The target is UPF0235 protein BN140_2307 from Methanomicrobiales.

Target sequence: MESYADAVTETGSGVTILLDVTAGARRTSFPAGYNEWRKSIRCQVAAPAVDGKANRAIIDLIAETFGVSRADVSIISGHTSTSKTVAISGLSKPEILKLLSASGA

Starting nanobody, numbered sequentially along the chain: DVQLQASGGGSVQAGGSLRLSCVASQNISEFKWMGWYRQVPGSQRERVALIGGDFVLFAGSVEGRFTISRDNAKNSIYLQMNNLKPEDSAVYYCRALKKEPYWGQGTQVTVSS

Predicted complex (target, then binder):
């Protein structure tokens, strides 16, 4: 029923993904639902929103979810915001959607 | 730390097959993601195949021709390469991923027309 496709944009070297982040959550979870208002994928990290800890946790979680190195993942906007854009190099949008579908089951 | 040894490369004519093996020094069940990458001189290393649990992912250029498998008892992953094309010629590397990537040394695959 729900499709993550509107949160994922092809780039020349990979994709960007829009995230709706909850820092300091009771547990780490991704994907953790979809925000249809913002067309973003919910992401929960236990790390607090302090001294870049949440951002490092997001990078780790994204890298693990998509089977890429941390070096392939960067936050390109929203460093101090719950609304973040993450770039992932080396994967296409269809590959990202396949991986999201496998994780969401 | 983690040692990965890739083997099975060689020379083959177009249309032929090769099977690559990658053996790890520790229990491969400890790695969520393993896979194969290749590099042609003058180009970046590119992903060929990824395996994690029951999930597999292939580069579009090899889909339908290559298969990947995992044998935890032998601490190994394999890449079966069928219907090989000259464009598949490259050095093939296996990779295991935890927080950081661990790379094997490459094995050369050469496909002649």
């Amino acid at each position: 029923m729900e499709s993550y496709a509107d949160a994922v944009t092809e780039t020349g070297s990979g994709v960007t993904i829009l995230l709706d982040v909850t820092a300091g959550a009771r547990r780490t979870s991704f994907p953790a639902g979809y925000n249809e208002w913002r067309k973003s994928i919910r992401c929960q990290v236990a790390a607090p929103a302090v001294d870049g800890k949440a951002n490092r946790a997001i990078i780790d979680l994204i890298a693990e979810t998509f089977g890429v190195s941390r070096a392939d993942v960067s936050i390109i906007s929203g460093h101090t915001s719950t609304s973040k854009t993450v770039a992932i190099s080396g994967l296409s949008k269809p590959e990202i959607l396949k991986l999201l579908s496998a994780s969401g089951a | 730390d983690v040692q990965l040894q890739a083997s099975g490369g060689g020379s083959v004519q177009a249309g032929g097959s090769l099977r690559l093996s990658c053996v790890a020094s520790q229990n491969i069940s400890e790695f969520k993601w393993m896979g194969w990458y290749r590099q042609v001189p003058g180009s970046q290393r590119e992903r060929v195949a990824l395996i994690g649990g029951d999930f597999v992912l292939f580069a579009g250029s090899v889909e339908g021709r290559f298969t990947i498998s995992r044998d935890n008892a032998k601490n190994s992953i394999y890449l079966q390469m069928n219907n090989l094309k000259p464009e598949d010629s490259a050095v093939y590397y296996c990779r295991a991923l935890k927080k950081e990537p661990y790379w094997g040394q490459g094995t050369q695959v050469t496909v002649s027309s």

All structures and outcomes here are computed predictions, and none has been tested by experiment.

The first step applies W33Y/F55L/L57E to the starting nanobody, and the variant scores far below it. In the parent sequence, Trp33 in CDR1 hydrogen-bonds to the backbone of target Glu64 and rests against Gly67 and Leu99. In CDR2, Phe55 lies against target Lys98, Leu99 and Ala102, and Leu57 against Glu95 and Leu99. The variant has no reliable pose. Shrinking the aromatic side chains and putting an acid near target Glu95 could each do harm, but their effects cannot be separated.

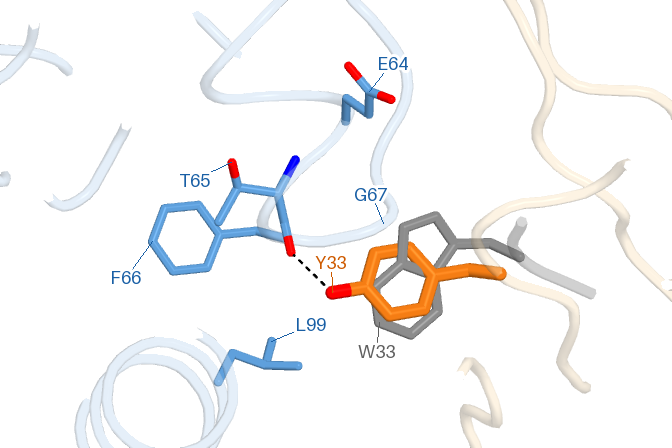
W33Y near target Glu64, Gly67 and Leu99, with the old side chain in gray, the new one in orange and target residues in blue. In every panel, a dashed line is a polar contact in that particular model; the discussion ignores those that don't recur across predictions.

L57I, tried alone, also scores far below the parent sequence. The leucine's packing on target Glu95 and Leu99 gives way to an uncertain placement of the whole binder. Isoleucine is just as hydrophobic but branches closer to the backbone, so the starting interface may be sensitive to small changes of shape.

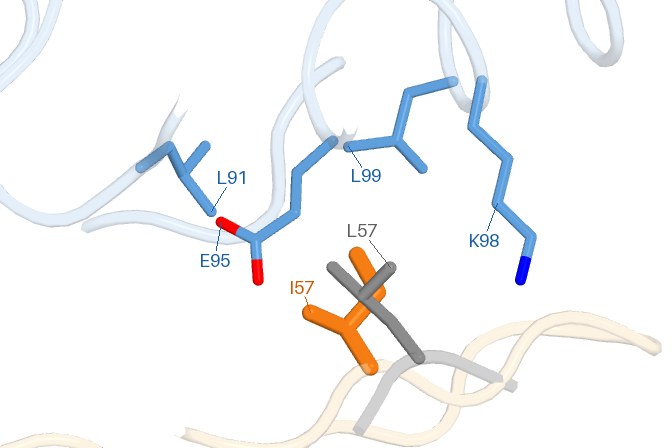
L57I beside target Leu91, Glu95, Lys98 and Leu99.

With L97Y in CDR3, the design lands far below the parent sequence. Leu97 sits against target Gly67 and Val68, whereas the tyrosine variant cannot be placed with confidence. A long, rigid ring may be hard to fit where the leucine lies.

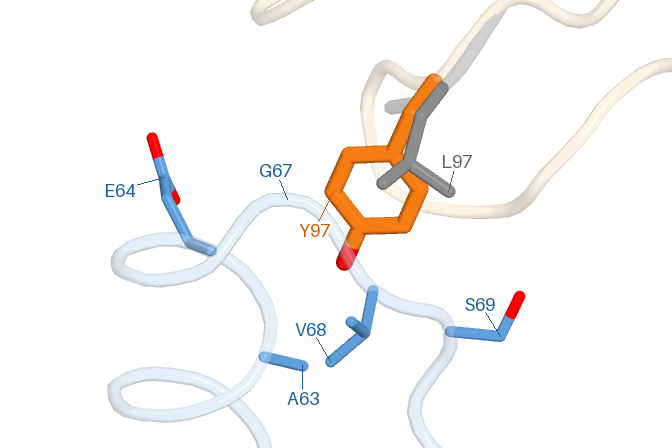
L97Y laid onto the earlier pose, near target Glu64, Gly67 and Val68.

The next step, K32V/W33V/R95Y, scores far below the parent sequence. It replaces Lys32, which lies against target Glu64, along with Trp33 and CDR3's Arg95, which hydrogen-bond to the backbone of target Glu64 and Gly67, respectively. No dependable pose emerges. Valine cannot supply tryptophan's broad surface or its hydrogen-bond donor, though any of these edits could contribute.

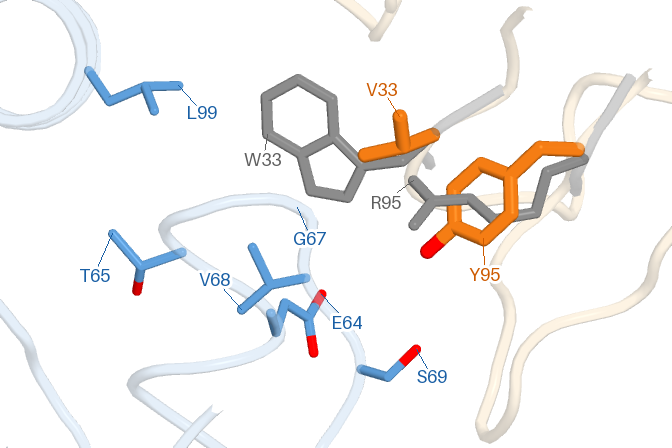
W33V and R95Y laid onto the earlier pose, near target Glu64, Gly67 and Leu99.

K32R/L50V/F58D comes out far below the parent sequence. Besides Lys32 at target Glu64, it alters CDR2 residues at the margin of the contact: Leu50 grazes target Phe66 and Gly67, and Phe58 grazes Glu95. The pose is again uncertain. An aspartate near that glutamate might be repelled, but this step does not isolate it.

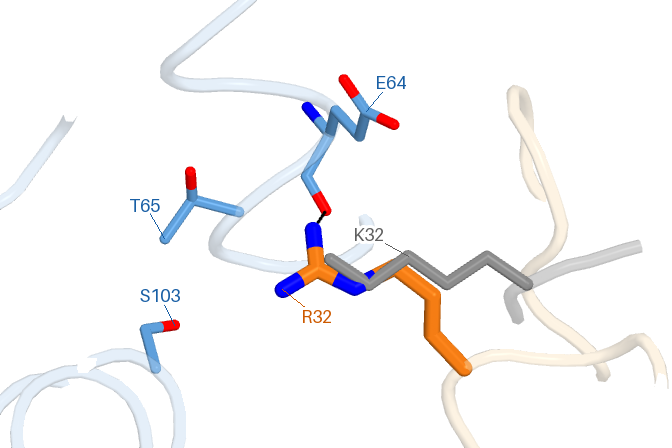
K32R near target Glu64, Thr65 and Ser103.

L57I/F58Y/P101S scores above the parent sequence and replaces it. Ile57 packs against target Glu95 and Leu99 as the leucine did, and Tyr58 makes no lasting contact. In CDR3, Pro101 only brushed target Ser69, but Ser101 hydrogen-bonds to Glu64, through its backbone as well as its side chain. Serine offers a hydroxyl and a backbone NH, both of which proline lacks.

The surrounding contacts shift too. Trp33 moves its hydrogen bond from the backbone of target Glu64 to that of Thr65, Lys32 reaches Ser103, and Leu97 meets Glu64, while Arg95 loses its bond to Gly67. The serine is a plausible contributor, but the gain belongs to the combination, which includes an edit that did badly alone.

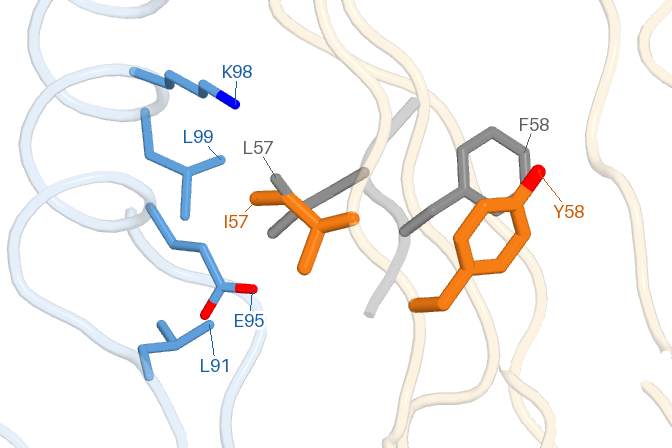
L57I and F58Y near target Leu91, Glu95, Lys98 and Leu99.

F55S puts the design far below the new parent sequence. Phe55 covers target Lys98, Leu99 and Ala102, and with serine there is no trustworthy pose. A small polar side chain probably cannot replace the ring's contact with this largely nonpolar surface, which includes the hydrocarbon stem of the lysine.

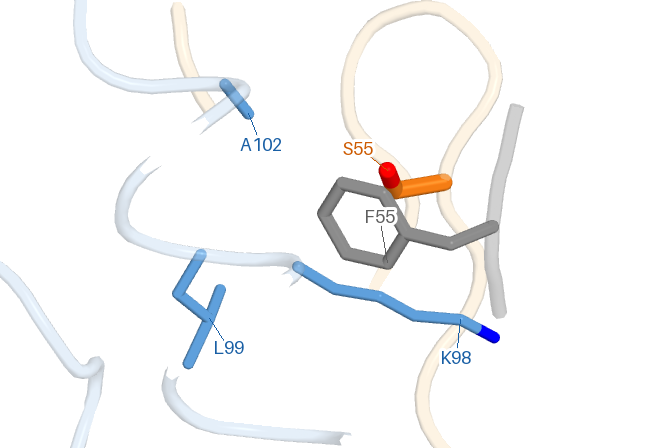
F55S facing target Lys98, Leu99 and Ala102.

On its own, K32R scores above the parent sequence and is carried forward. Lys32 rested against target Ser103, while Arg32 hydrogen-bonds to the backbone of target Phe30. Arginine's longer reach and flat guanidinium group seem well suited to finding a backbone carbonyl in this loop. Its earlier poor showing came with other edits and a different parent sequence, so it said little about the arginine itself.

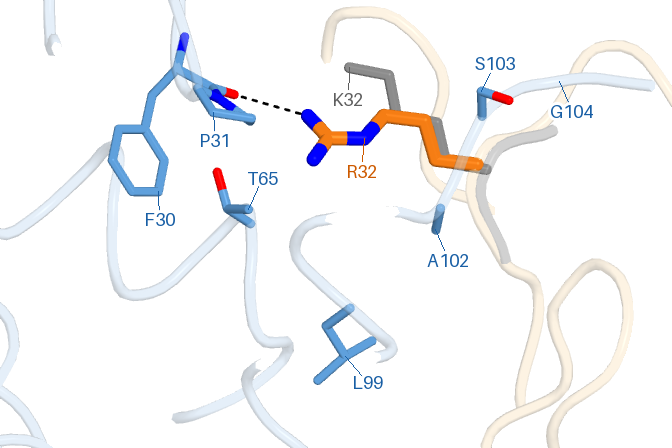
K32R among target Phe30, Pro31 and Ser103.

The step to F55V ends far below the parent sequence. Valine keeps the contact with target Lys98 but loses those that phenylalanine made with Leu99 and Ala102. Taken with the serine result, this suggests that the position needs size as well as nonpolar character.

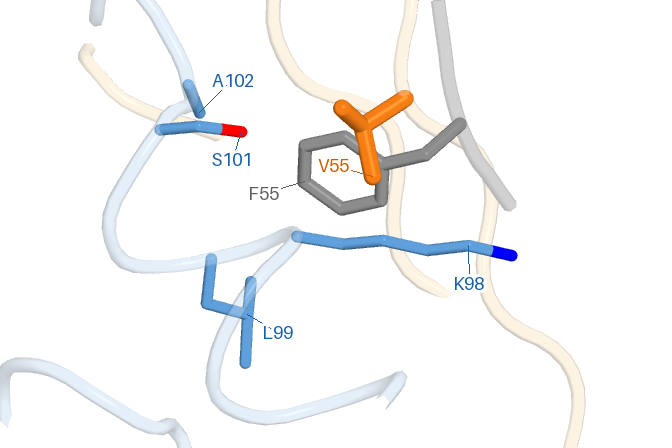
F55V beside target Lys98, Leu99 and Ala102.

S29I/R95G/S101H scores far below the parent sequence. Ser29 in CDR1 shared a backbone hydrogen bond with target Ala105, which Ile29 does not keep. Arg95 only skimmed target Glu64 and Gly67, and Gly95 has no steady contact. His101 leans on Glu64 without the serine's hydrogen bonds. A new bond from framework Gln44 to target Ser69 evidently does not compensate, although the loss cannot be assigned to one edit.

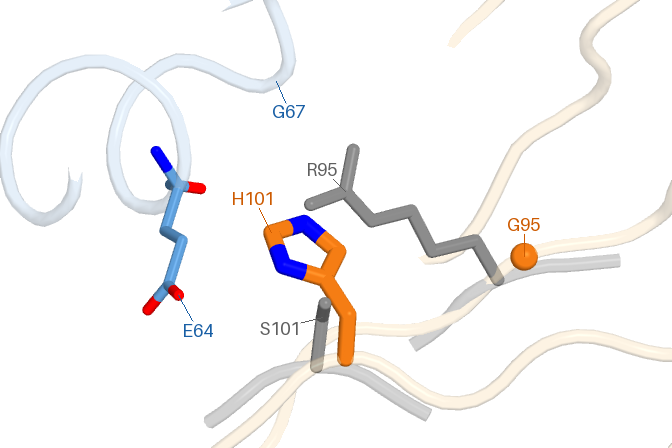
S101H and R95G near target Glu64 and Gly67.

Restoring the original leucine with I57L gives a design that scores below the parent sequence. Both side chains pack against target Glu95 and Leu99, and the variant even adds contact between Ser29 and target Ala105 and a hydrogen bond from Arg32 to the backbone of target Leu99. The contacts do not explain the drop. Leucine was preferred in the starting design and isoleucine is preferred here, so the choice appears to depend on the rest of the binder.

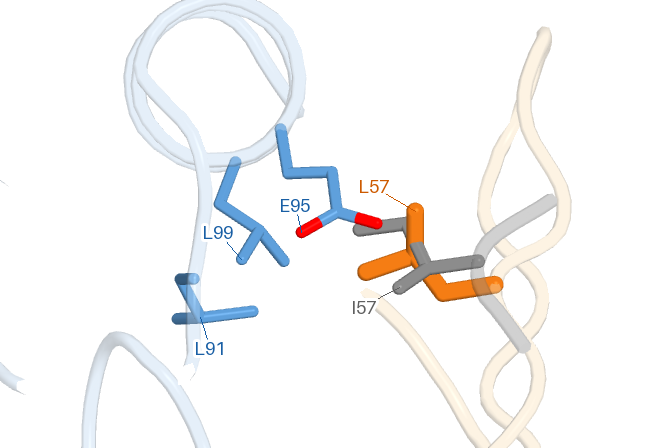
I57L next to target Leu91, Glu95 and Leu99.

F31Y/W33T/F55I falls far below the parent sequence. Phe31 in CDR1 only just reaches target Ser103 and Gly104, but Trp33 bonds to the backbone of Thr65 and packs on Gly67 and Leu99, and Phe55 covers Lys98, Leu99 and Ala102. The variant finds no convincing pose. Losing the large rings around target Leu99 is a likely cause, though the edits are not separated.

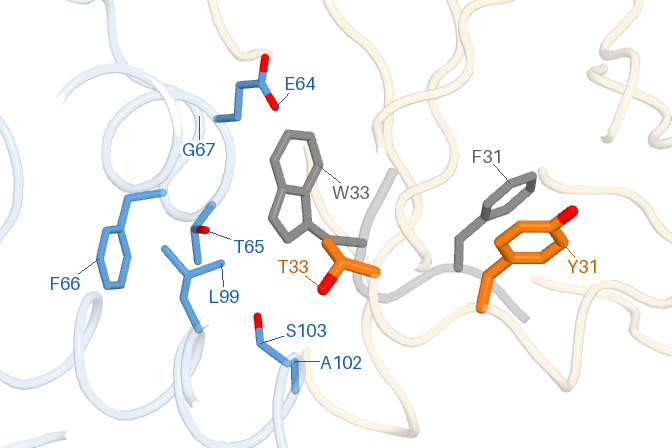
W33T and F31Y with target Thr65, Gly67, Leu99 and Ser103.

E100D in CDR3 scores far below the parent sequence. Glu100 makes only glancing contact with target Glu64, and Asp100 makes none that persists. Trp33 gains packing on target Thr65, but the binder's neighboring Ser101 loses its backbone hydrogen bond to Glu64. Since the charge is unchanged, the shorter side chain may act by altering the loop's shape. A residue can matter while hardly touching the target.

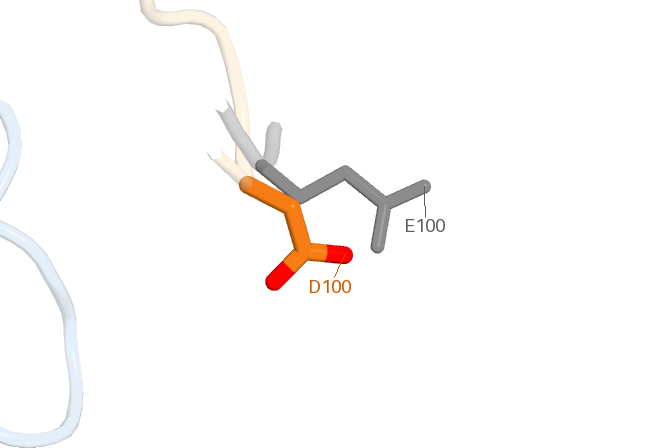
E100D with the old binder laid onto the new pose, and no target residue close enough to be drawn.

I57A leaves the design far below the parent sequence. Where isoleucine packed against target Glu95 and Leu99, alanine scarcely reaches Glu95. Framework Arg47 also loses contact with target Leu91, and Phe55 with Ala102. A methyl group is probably too small to fill this space and support the packing around it.

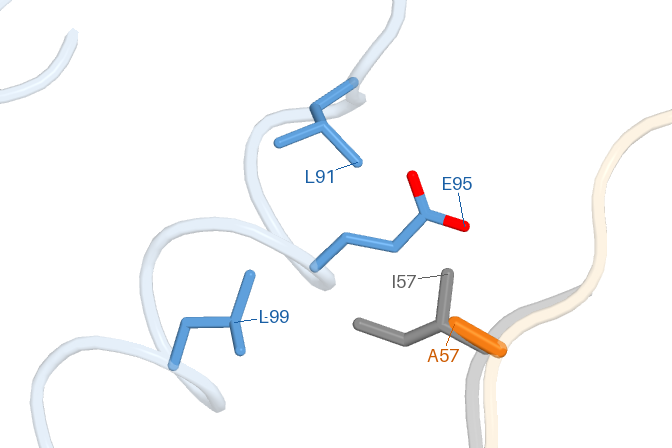
I57A near target Leu91, Glu95 and Leu99.

The L50Y variant scores far below the parent sequence. Leu50 lightly touches target Phe66 and Leu99, whereas Tyr50 packs on Leu99 and hydrogen-bonds to the backbone of Phe66 and Gly67. These added contacts do not account for the outcome. The larger ring might strain its surroundings, or its hydroxyl might be costly to bury.

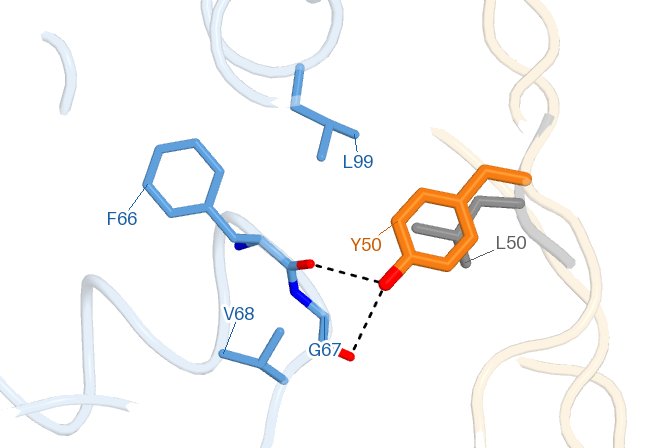
L50Y beside target Phe66, Gly67, Val68 and Leu99.

G52P in CDR2 scores above the parent sequence and takes its place. Gly52 had no stable contact, while Pro52 packs against target Leu99. Phe55 shifts toward target Glu95 and away from Leu99 and Ala102, and Arg47 leaves Leu91. The gain plausibly comes from adding a compact nonpolar side chain next to Leu99, perhaps helped by a less flexible loop.

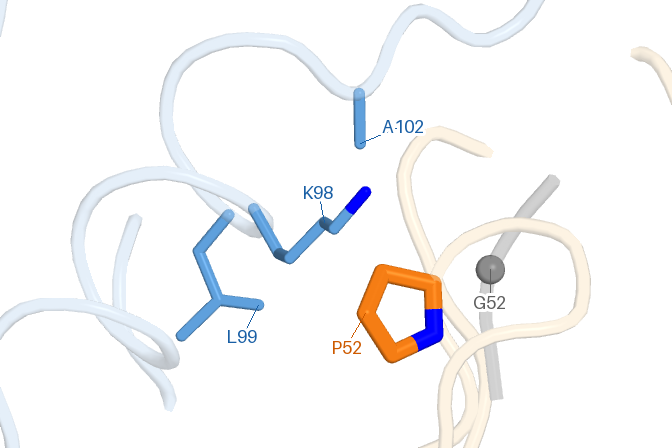
G52P facing target Lys98, Leu99 and Ala102.

Combining L97Y/E100N/S101R sends the design far below the parent sequence. Tyr97 keeps the leucine's packing on target Glu64 and Thr65 and adds a hydrogen bond to Thr65. Asn100 loses the glutamate's faint contact with Glu64, and Arg101 trades the serine's hydrogen bonds to Glu64 for a salt bridge. The new polar contacts look attractive, but the short-range bonds of the serine may suit this site better. With three CDR3 edits at once, that remains an inference.

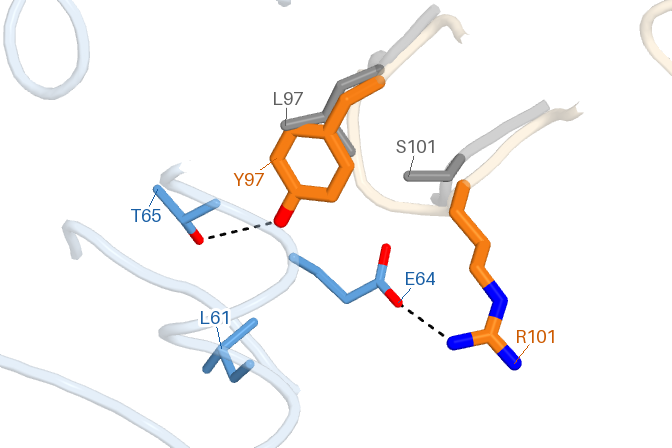
L97Y and S101R near target Leu61, Glu64 and Thr65.

P52V scores about level with the parent sequence, so the proline stays. Valine preserves the packing on target Leu99 and also touches Lys98. Because it does about as well without a ring, the advantage over glycine probably owes more to a small nonpolar side chain than to anything unique to proline.

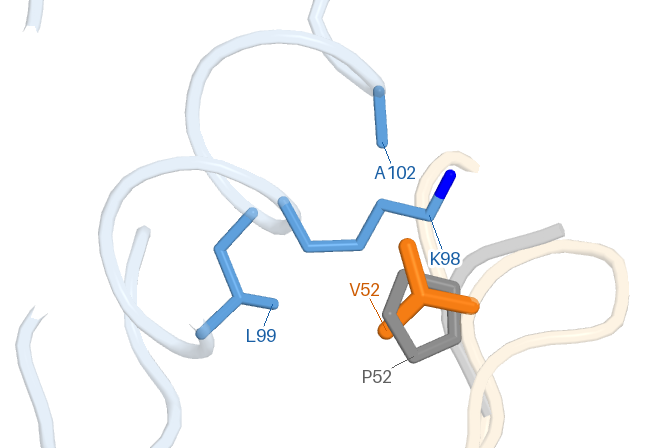
P52V against target Lys98, Leu99 and Ala102.

The best design overall carries K32R/G52P/L57I/F58Y/P101S. It scores far above the starting nanobody and has a confidently predicted interface.

Final sequence: DVQLQASGGGSVQAGGSLRLSCVASQNISEFRWMGWYRQVPGSQRERVALIPGDFVIYAGSVEGRFTISRDNAKNSIYLQMNNLKPEDSAVYYCRALKKESYWGQGTQVTVSS

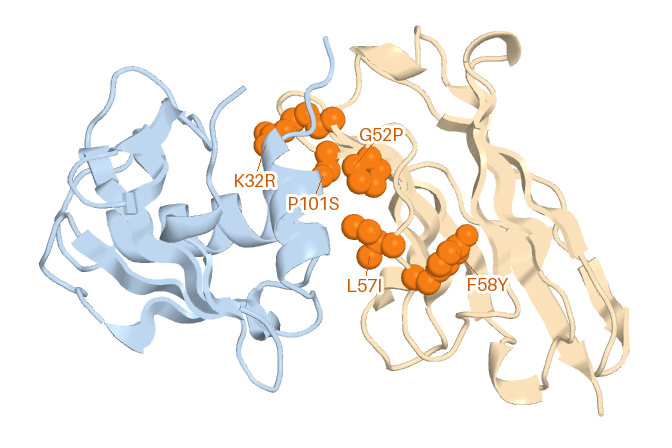
The whole final complex, with the target in pale blue, the binder in pale orange and the side chains that differ from the start as orange spheres.

Against this target, the predictions favor nonpolar packing around its Leu99 and the neighboring Glu95 and Lys98. The binder supplies this with tryptophan at 33, leucine at 50, a compact proline or valine at 52, and phenylalanine at 55. Position 57 needs a substantial aliphatic side chain, with isoleucine preferred once Tyr58 and Ser101 are present.

Around that patch, the predictions favor hydrogen bonds, largely to the target's backbone: Arg32 to Phe30, Trp33 to Thr65, and the framework residues Tyr37 and Arg47 to Gly67 and Gly90, respectively. Target Glu64 is best met by the small, polar Ser101, with Leu97 packed alongside and Glu100 retained next door.

The edits to avoid are smaller side chains at 55, alanine at 57, tyrosine at 50 or 97, and aspartate at 100. Replacing Trp33 or putting histidine or arginine at 101 also fares badly, though these were tried only in combinations. An extra hydrogen bond or salt bridge does not by itself mean better predicted binding, and an edit that scores poorly in one parent sequence can be favored in another.